Antibody Fv variants against an inositol-phosphate phosphatase

The target is an inositol-phosphate phosphatase from the Terrabacteria group, or possibly one domain of it. The site is a mostly helical patch with a neighboring strand.

Target sequence: MDERLTPSPDSRLVDVALDPPFPNGPDFQAAKLLADPGFAERFRPRVVSTTLAVAWVAAGRRAAYVTDGQLRDSVHFAGGIALCQAAGCVVTGIHGQPLHTGAGGLVVAADQETHAALLELIGNQSR

Starting Fv: VH: EVQLVQSGAEVKKPGSSVKVSCKASGGSLRDDFVSWVRQAPGQGLEWMGVILVLVQTANYAQKFQGRVTITADESTSTAYMELSSLRSEDTAVYYCARYPLRSTGDRAWYWGQGTLVTVSS VL: NFMLTQPHSVSESPGKTVTISCTRSSGSIRNDFVQWYQQRPGSAPTTVIYENNKRPSGVPDRFSGSIDSSSNSASLTISGLKTEDEADYYCQSYDNSNNAFVFGGGTKLTVL

Predicted structure:
Amino acid sequence: MDERLTPSPDSRLVDVALDPPFPNGPDFQAAKLLADPGFAERFRPRVVSTTLAVAWVAAGRRAAYVTDGQLRDSVHFAGGIALCQAAGCVVTGIHGQPLHTGAGGLVVAADQETHAALLELIGNQSR
Amino acid sequence: EVQLVQSGAEVKKPGSSVKVSCKASGGSLRDDFVSWVRQAPGQGLEWMGVILVLVQTANYAQKFQGRVTITADESTSTAYMELSSLRSEDTAVYYCARYPLRSTGDRAWYWGQGTLVTVSS
Amino acid sequence: NFMLTQPHSVSESPGKTVTISCTRSSGSIRNDFVQWYQQRPGSAPTTVIYENNKRPSGVPDRFSGSIDSSSNSASLTISGLKTEDEADYYCQSYDNSNNAFVFGGGTKLTVL
């Protein structure tokens, strides 16, 4: 067992969850991000259905986690988010806002550079 | 190894539509981008749009928005490009190309053989 | 929106080395990966370089790709030229700002 969690962007793996409802639509949909070849060129995207994937960012097994889903009933997310915050990940809503403000969604990134790149890609889908 | 095989050449009248198919053999398109690119005689390559089959979501080049529809049938591993309101300047070879979303190998585009579409009266 | 500019044609003798340039009009060449495609007459394009300098399996190591920030360009270099290398060559990047592929205009390589 590791003495501590060490986030890392090195894998470039980004887990994306497509669970409804989609509170940021039509302006942003995670499926449109996935369908952007620019995202696949900069990262290695994967579709996931498990909220354990949030904790994988804290553990250094993923560069980031992205979802447009609701966090309102966030028992399933709370542990992973807490781990990521404690490990020093960058944790925001889909537009870079603090969690639990606005329409929802989640971007967890292992570092600031990965987070900024993801927000840029997300912002490009809103046009 | 996945190979892309496209439908045969077509001759169309102005104002009609054409639907070109692109079938994967030796594997699946499920985890692939499929892009459509055309080449008019003696000209360069022109991107038309892309679909990620896994999420059935397409993005189109602005020039073709409203005239092109890109779809895919995961069960038959076939992507389609339909271009409507054809004009003589749409005469071109139409290519599909795939890029794997998940790759243990090369992260490169792999092209089909092309489909000649001739638009003439 | 950026453009990729290639020379219209280049020629060189068998056994020699040729370099084909691809100059980006705005934004840094380092911002977006450059791919290179070979298209022989009457054939579909094939990828010879991806991610600036990587070769797909089956592409000979005499093909190489590079990036130069000072000229804001990418280059395809083919050493030990063979007559079968006579083809059109296209560079390509993905424009993330506009969610669109950008192709260079193509370069006709003649092997004399």

All structures and effects on binding described here come from computational prediction, and none was measured in a laboratory. Antibody residues carry H: for the heavy chain or L: for the light chain, while target residues have no prefix. Numbering is sequential along each chain.

In the starting model, heavy-chain side chains cover a largely nonpolar surface made of Ala31, Leu34, Ala35, Pro37 and Ala40. CDR-H3 runs toward the strand at Arg44, Pro45 and Arg46. The light chain meets Pro37 and Gly38, the acidic Asp36 and Glu41, and the target's C-terminal end.

1. H:Leu54Phe enlarges a CDR-H2 leucine that rests against Val47 in the target's strand. The variant ranks far worse than the starting design, which remains the running best. The prediction gives no reliable placement for the Fv, so new contacts cannot be read. One possibility is that a rigid ring cannot settle beside Val47 as leucine does.

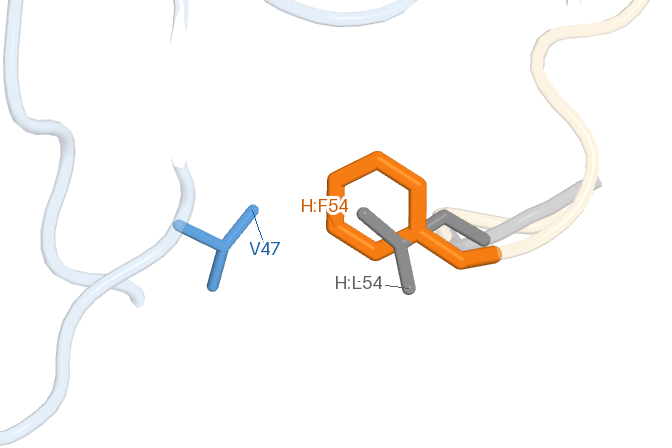
H:Leu54Phe overlaid on the earlier pose near Val47, with the old side chain gray, the new one orange and target residues blue. Only one of the repeated predictions is pictured each time, with dashes for its possible hydrogen bonds; the description keeps to bonds found in a majority of the models.

2. H:Val50Ile adds one carbon to a CDR-H2 valine in contact with Pro37. This is computed to be strongly unfavorable, and valine stays. The binding geometry becomes uncertain. Since both residues are nonpolar and beta-branched, a shortage of room is a plausible cause.

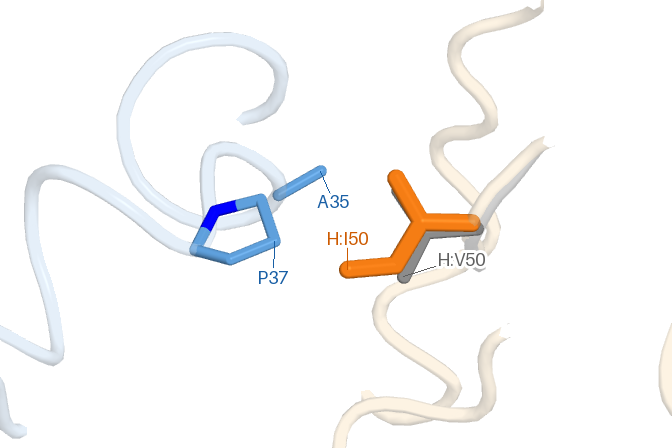
H:Val50Ile overlaid on the earlier pose, beside Ala35 and Pro37.

3. L:Phe33Leu replaces a CDR-L1 ring that lies against Glu41. The variant ranks about level with the running best and is not carried forward. Leucine touches Glu41 too, which suggests that this contact needs some nonpolar bulk but not necessarily an aromatic ring.

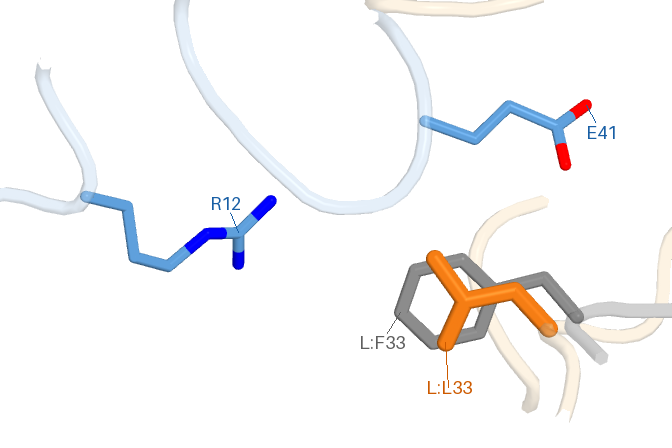
L:Phe33Leu with Arg12 and Glu41.

4. H:Arg107Ile changes a CDR-H3 arginine that hydrogen-bonds to the backbone of Ala40 and Phe43 while sitting near the positive charges of Arg12 and Arg44. It is expected to reduce affinity sharply, so arginine is retained. No dependable arrangement of the complex emerges. Isoleucine's side chain cannot donate hydrogen bonds, and losing them probably costs more than any relief from charge repulsion returns.

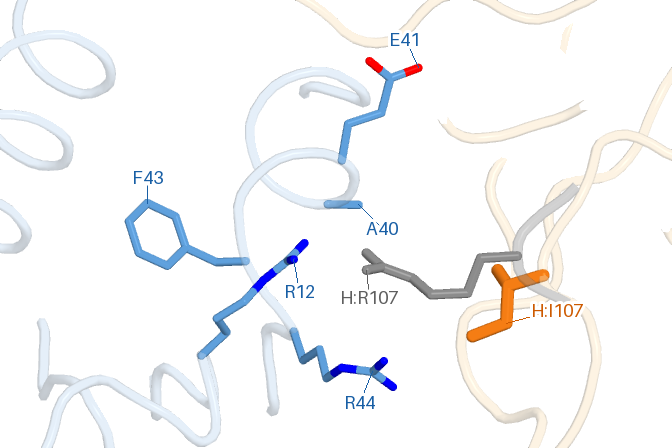
H:Arg107Ile overlaid on the earlier pose among Arg12, Ala40, Glu41, Phe43 and Arg44.

5. H:Leu52Tyr puts a phenol ring where a CDR-H2 leucine covers Leu34 and Ala35. The result scores far below the running best and is dropped. Its contacts cannot be assigned with confidence, but tyrosine's greater length, flat shape and polar tip may match this nonpolar helix surface less well than leucine.

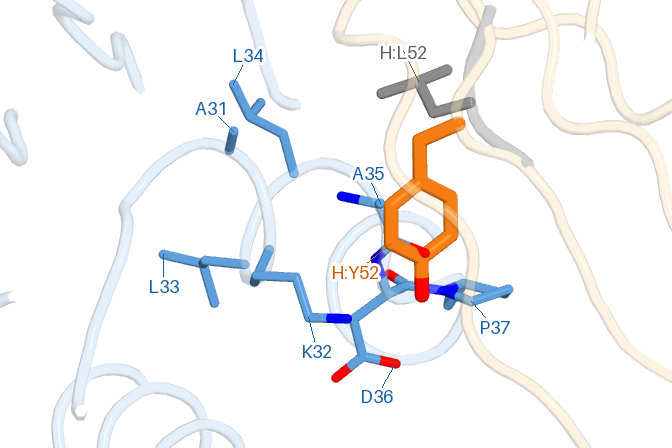
H:Leu52Tyr overlaid on the earlier pose along target residues Ala31 through Pro37.

6. H:Val55Tyr swaps a compact CDR-H2 residue touching Ala31 for a large aromatic one. This ranks much worse, leaving the running best unchanged. The Fv has no trustworthy position in the model. Valine may simply be the size and shape that suits the space next to Ala31.

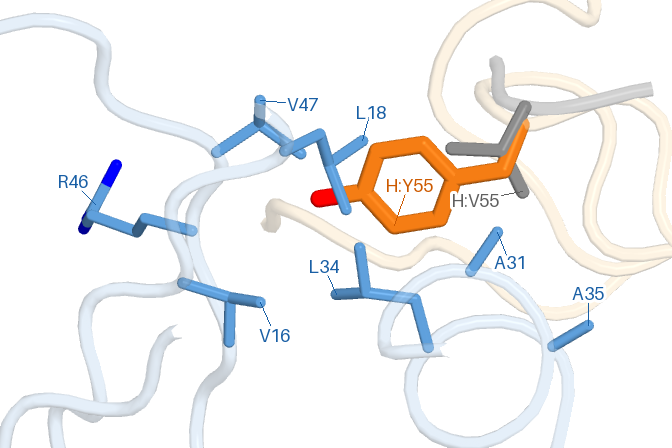
H:Val55Tyr overlaid on the earlier pose, with target residues including Leu18, Ala31, Leu34 and Val47.

7. L:Asn99Arg lengthens a CDR-L3 residue that hydrogen-bonds to Asp36 and gives it a positive charge. The substitution is expected to enhance affinity greatly, and this variant becomes the running best. Arginine lies against Asp36, Asn124 and Gln125, with hydrogen bonds to Gln125 and the backbone of Asn124. Its reach likely lets it engage the C-terminal helix while staying in touch with the central patch. The charge may also suit the acidic neighborhood, although no salt bridge to Asp36 is modelled.

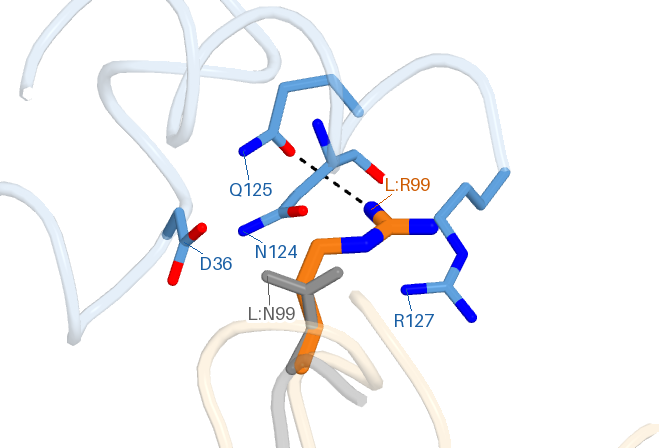
L:Asn99Arg with Asp36, Asn124, Gln125 and Arg127.

8. L:Tyr94Ile, made with L:Arg99 in place, removes a CDR-L3 tyrosine that hydrogen-bonds to Asp36 and lies across Asp36, Pro37 and Gly38. It scores far below the running best and is not kept. Isoleucine still meets Pro37 and Gly38 and adds Glu41, but loses Asp36. Elsewhere, H:Asn59 gains a hydrogen bond to the Ala35 backbone, and H:Arg107 loses one to the Glu41 backbone. Nonpolar contact apparently cannot replace tyrosine's hold on Asp36.

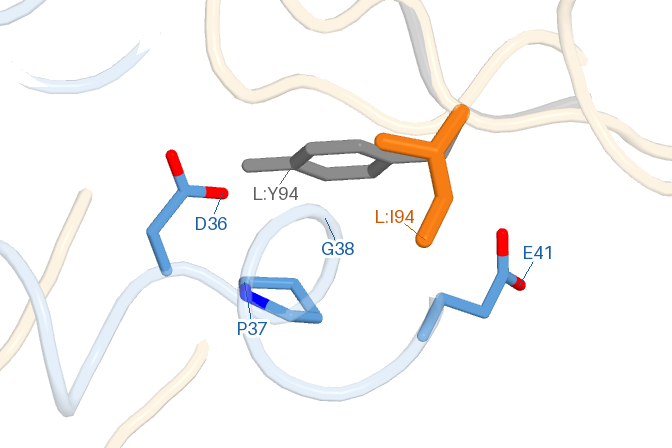
L:Tyr94Ile with Asp36, Pro37, Gly38 and Glu41.

9. H:Asn59Trp places the largest side chain at a CDR-H2 position that only grazes Ala35 in the running best. It is computed to be highly unfavorable, and asparagine stays. The modelled complex is too uncertain to explain why. The indole may be too bulky, since a light contact need not mean there is a cavity to fill.

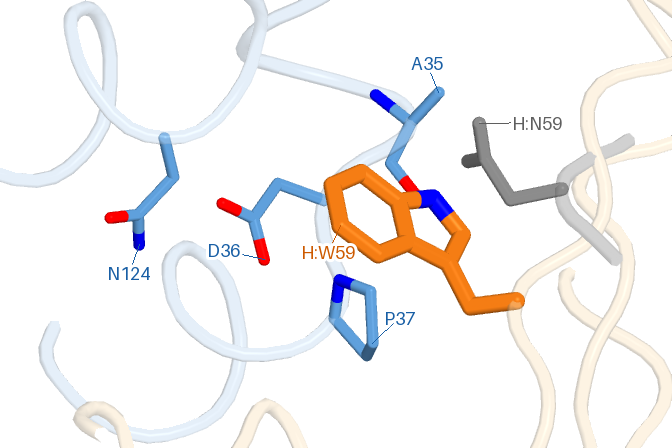
H:Asn59Trp with Ala35, Asp36, Pro37 and Asn124.

10. H:Phe33His alters the CDR-H1 ring that spans Ala35, Asp36, Pro37 and Ala40. The variant ranks far worse and is set aside. Histidine trades those contacts for a hydrogen bond to the Leu34 backbone, and the Fv shifts. New contacts appear, including a salt bridge from L:Asp32 to Arg42, but H:Leu101 leaves Pro45 and H:Arg107 loses its bonds to the backbone of Ala40 and Glu41. A smaller, more polar ring seems unable to anchor the middle of the site.

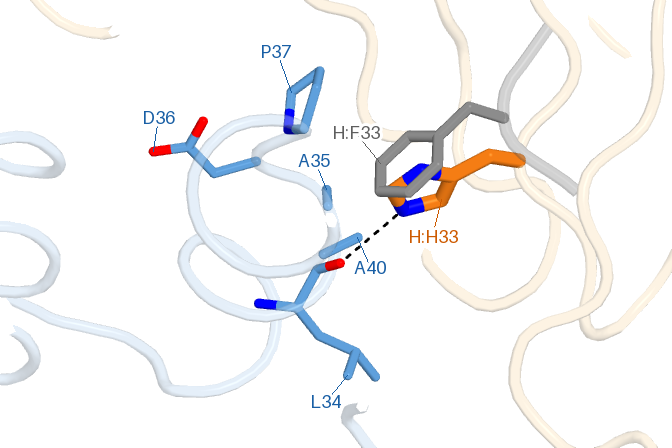
H:Phe33His with Leu34, Ala35, Asp36, Pro37 and Ala40.

11. H:Val55Gly removes the side chain that touches Ala31. This is expected to reduce affinity substantially, so valine is retained. No reliable binding mode is predicted. Glycine may give up the contact and loosen the loop, and together with the tyrosine result this points to a preference for modest nonpolar bulk.

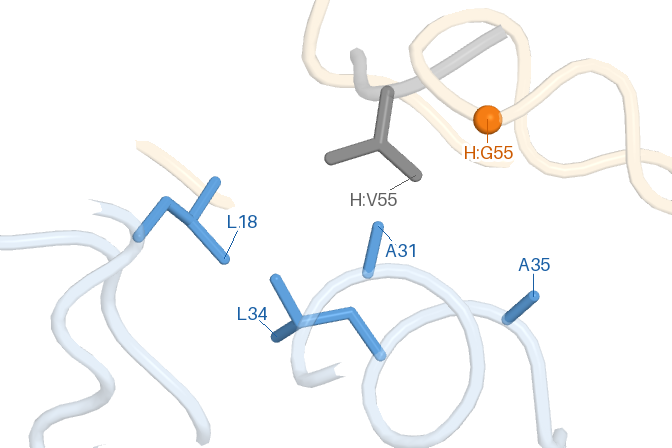
H:Val55Gly with Leu18, Ala31, Leu34 and Ala35.

12. H:Leu52Val shortens the leucine over Leu34 and Ala35. It ranks much worse than the running best and is discarded. Valine meets Ala35 and Pro37 in a shifted pose, where H:Val50 loses Pro37, H:Thr57 loses Ala35, and H:Leu101 moves from Pro45 to Ala35. New light-chain bonds to Arg12 and Arg42 evidently do not compensate. With tyrosine also disfavored, leucine's particular length and shape probably help seat CDR-H2.

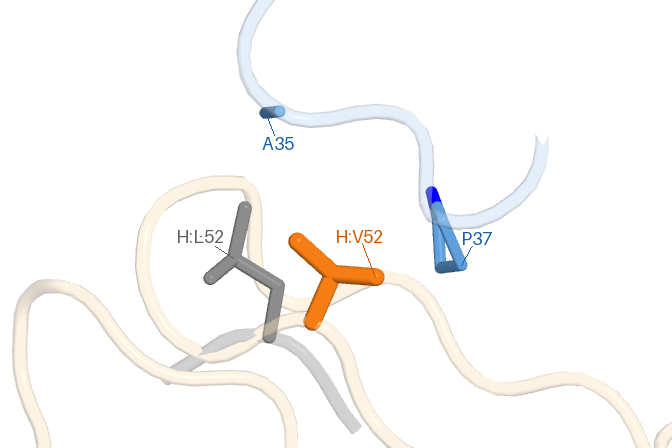
H:Leu52Val beside Ala35 and Pro37, with the old binder overlaid on the new pose.

13. H:Thr57Ile exchanges a hydroxyl for an ethyl group on a CDR-H2 residue that contacts Ala35. The variant scores above the running best and takes its place. Isoleucine reaches Ala31 and Lys32 as well as Ala35, likely covering more of the helix's nonpolar surface while preserving threonine's branching. Contacts around Glu41 also change: it gains a hydrogen bond from the L:Phe33 backbone, loses the one from H:Arg107, and sits close to the like-charged L:Asp32.

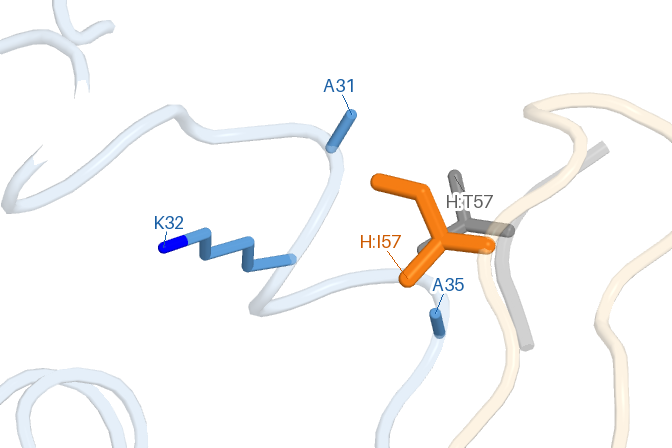
H:Thr57Ile with Ala31, Lys32 and Ala35.

14. H:Tyr99Asn shrinks a CDR-H3 residue with no persistent target contact. The effect is computed to be roughly neutral, and the running best stands. Asparagine makes no lasting contact either, which may explain the tolerance. A new hydrogen bond from H:Ser103 to Arg44 brings no evident benefit.

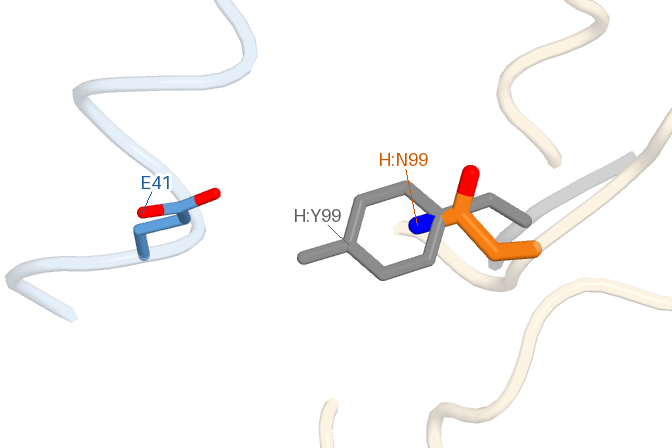
H:Tyr99Asn with Glu41.

The best design overall is L:Asn99Arg + H:Thr57Ile. It ranks far better than the start, and its interface is predicted with confidence.

Final Fv: VH: EVQLVQSGAEVKKPGSSVKVSCKASGGSLRDDFVSWVRQAPGQGLEWMGVILVLVQIANYAQKFQGRVTITADESTSTAYMELSSLRSEDTAVYYCARYPLRSTGDRAWYWGQGTLVTVSS VL: NFMLTQPHSVSESPGKTVTISCTRSSGSIRNDFVQWYQQRPGSAPTTVIYENNKRPSGVPDRFSGSIDSSSNSASLTISGLKTEDEADYYCQSYDNSNRAFVFGGGTKLTVL

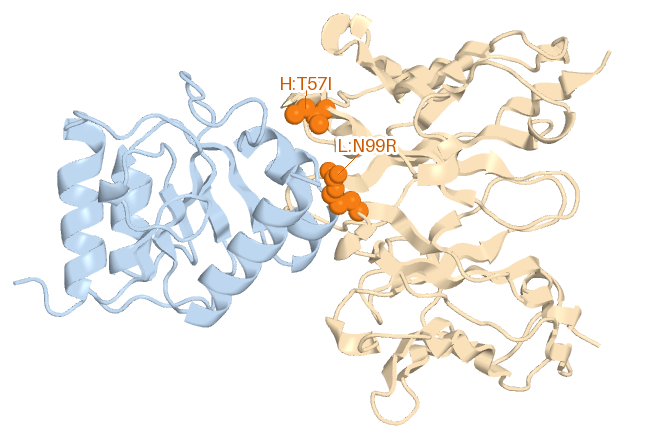
The final complex, with the target pale blue, the binder pale orange and the side chains of L:Asn99Arg + H:Thr57Ile as orange spheres.

For this target, the predictions favor a closely fitted nonpolar center: phenylalanine at H:33 over Pro37 and Ala40, valine at H:50 and H:55, leucine at H:52, and isoleucine at H:57 along Ala31, Lys32 and Ala35. Leucine is also preferred to phenylalanine at H:54, although it has no steady contact in the final model. Around that center they favor long hydrogen-bonding side chains, with L:Tyr94 at Asp36, H:Arg107 at the Ala40 backbone and L:Arg99 reaching the C-terminal end. L:33 and H:99 each tolerate the one replacement tried.

The predictions argue against putting large aromatics into CDR-H2, enlarging H:50, trimming H:52 or H:55, making H:33 polar, or trading the hydrogen bonds of L:Tyr94 and H:Arg107 for nonpolar bulk.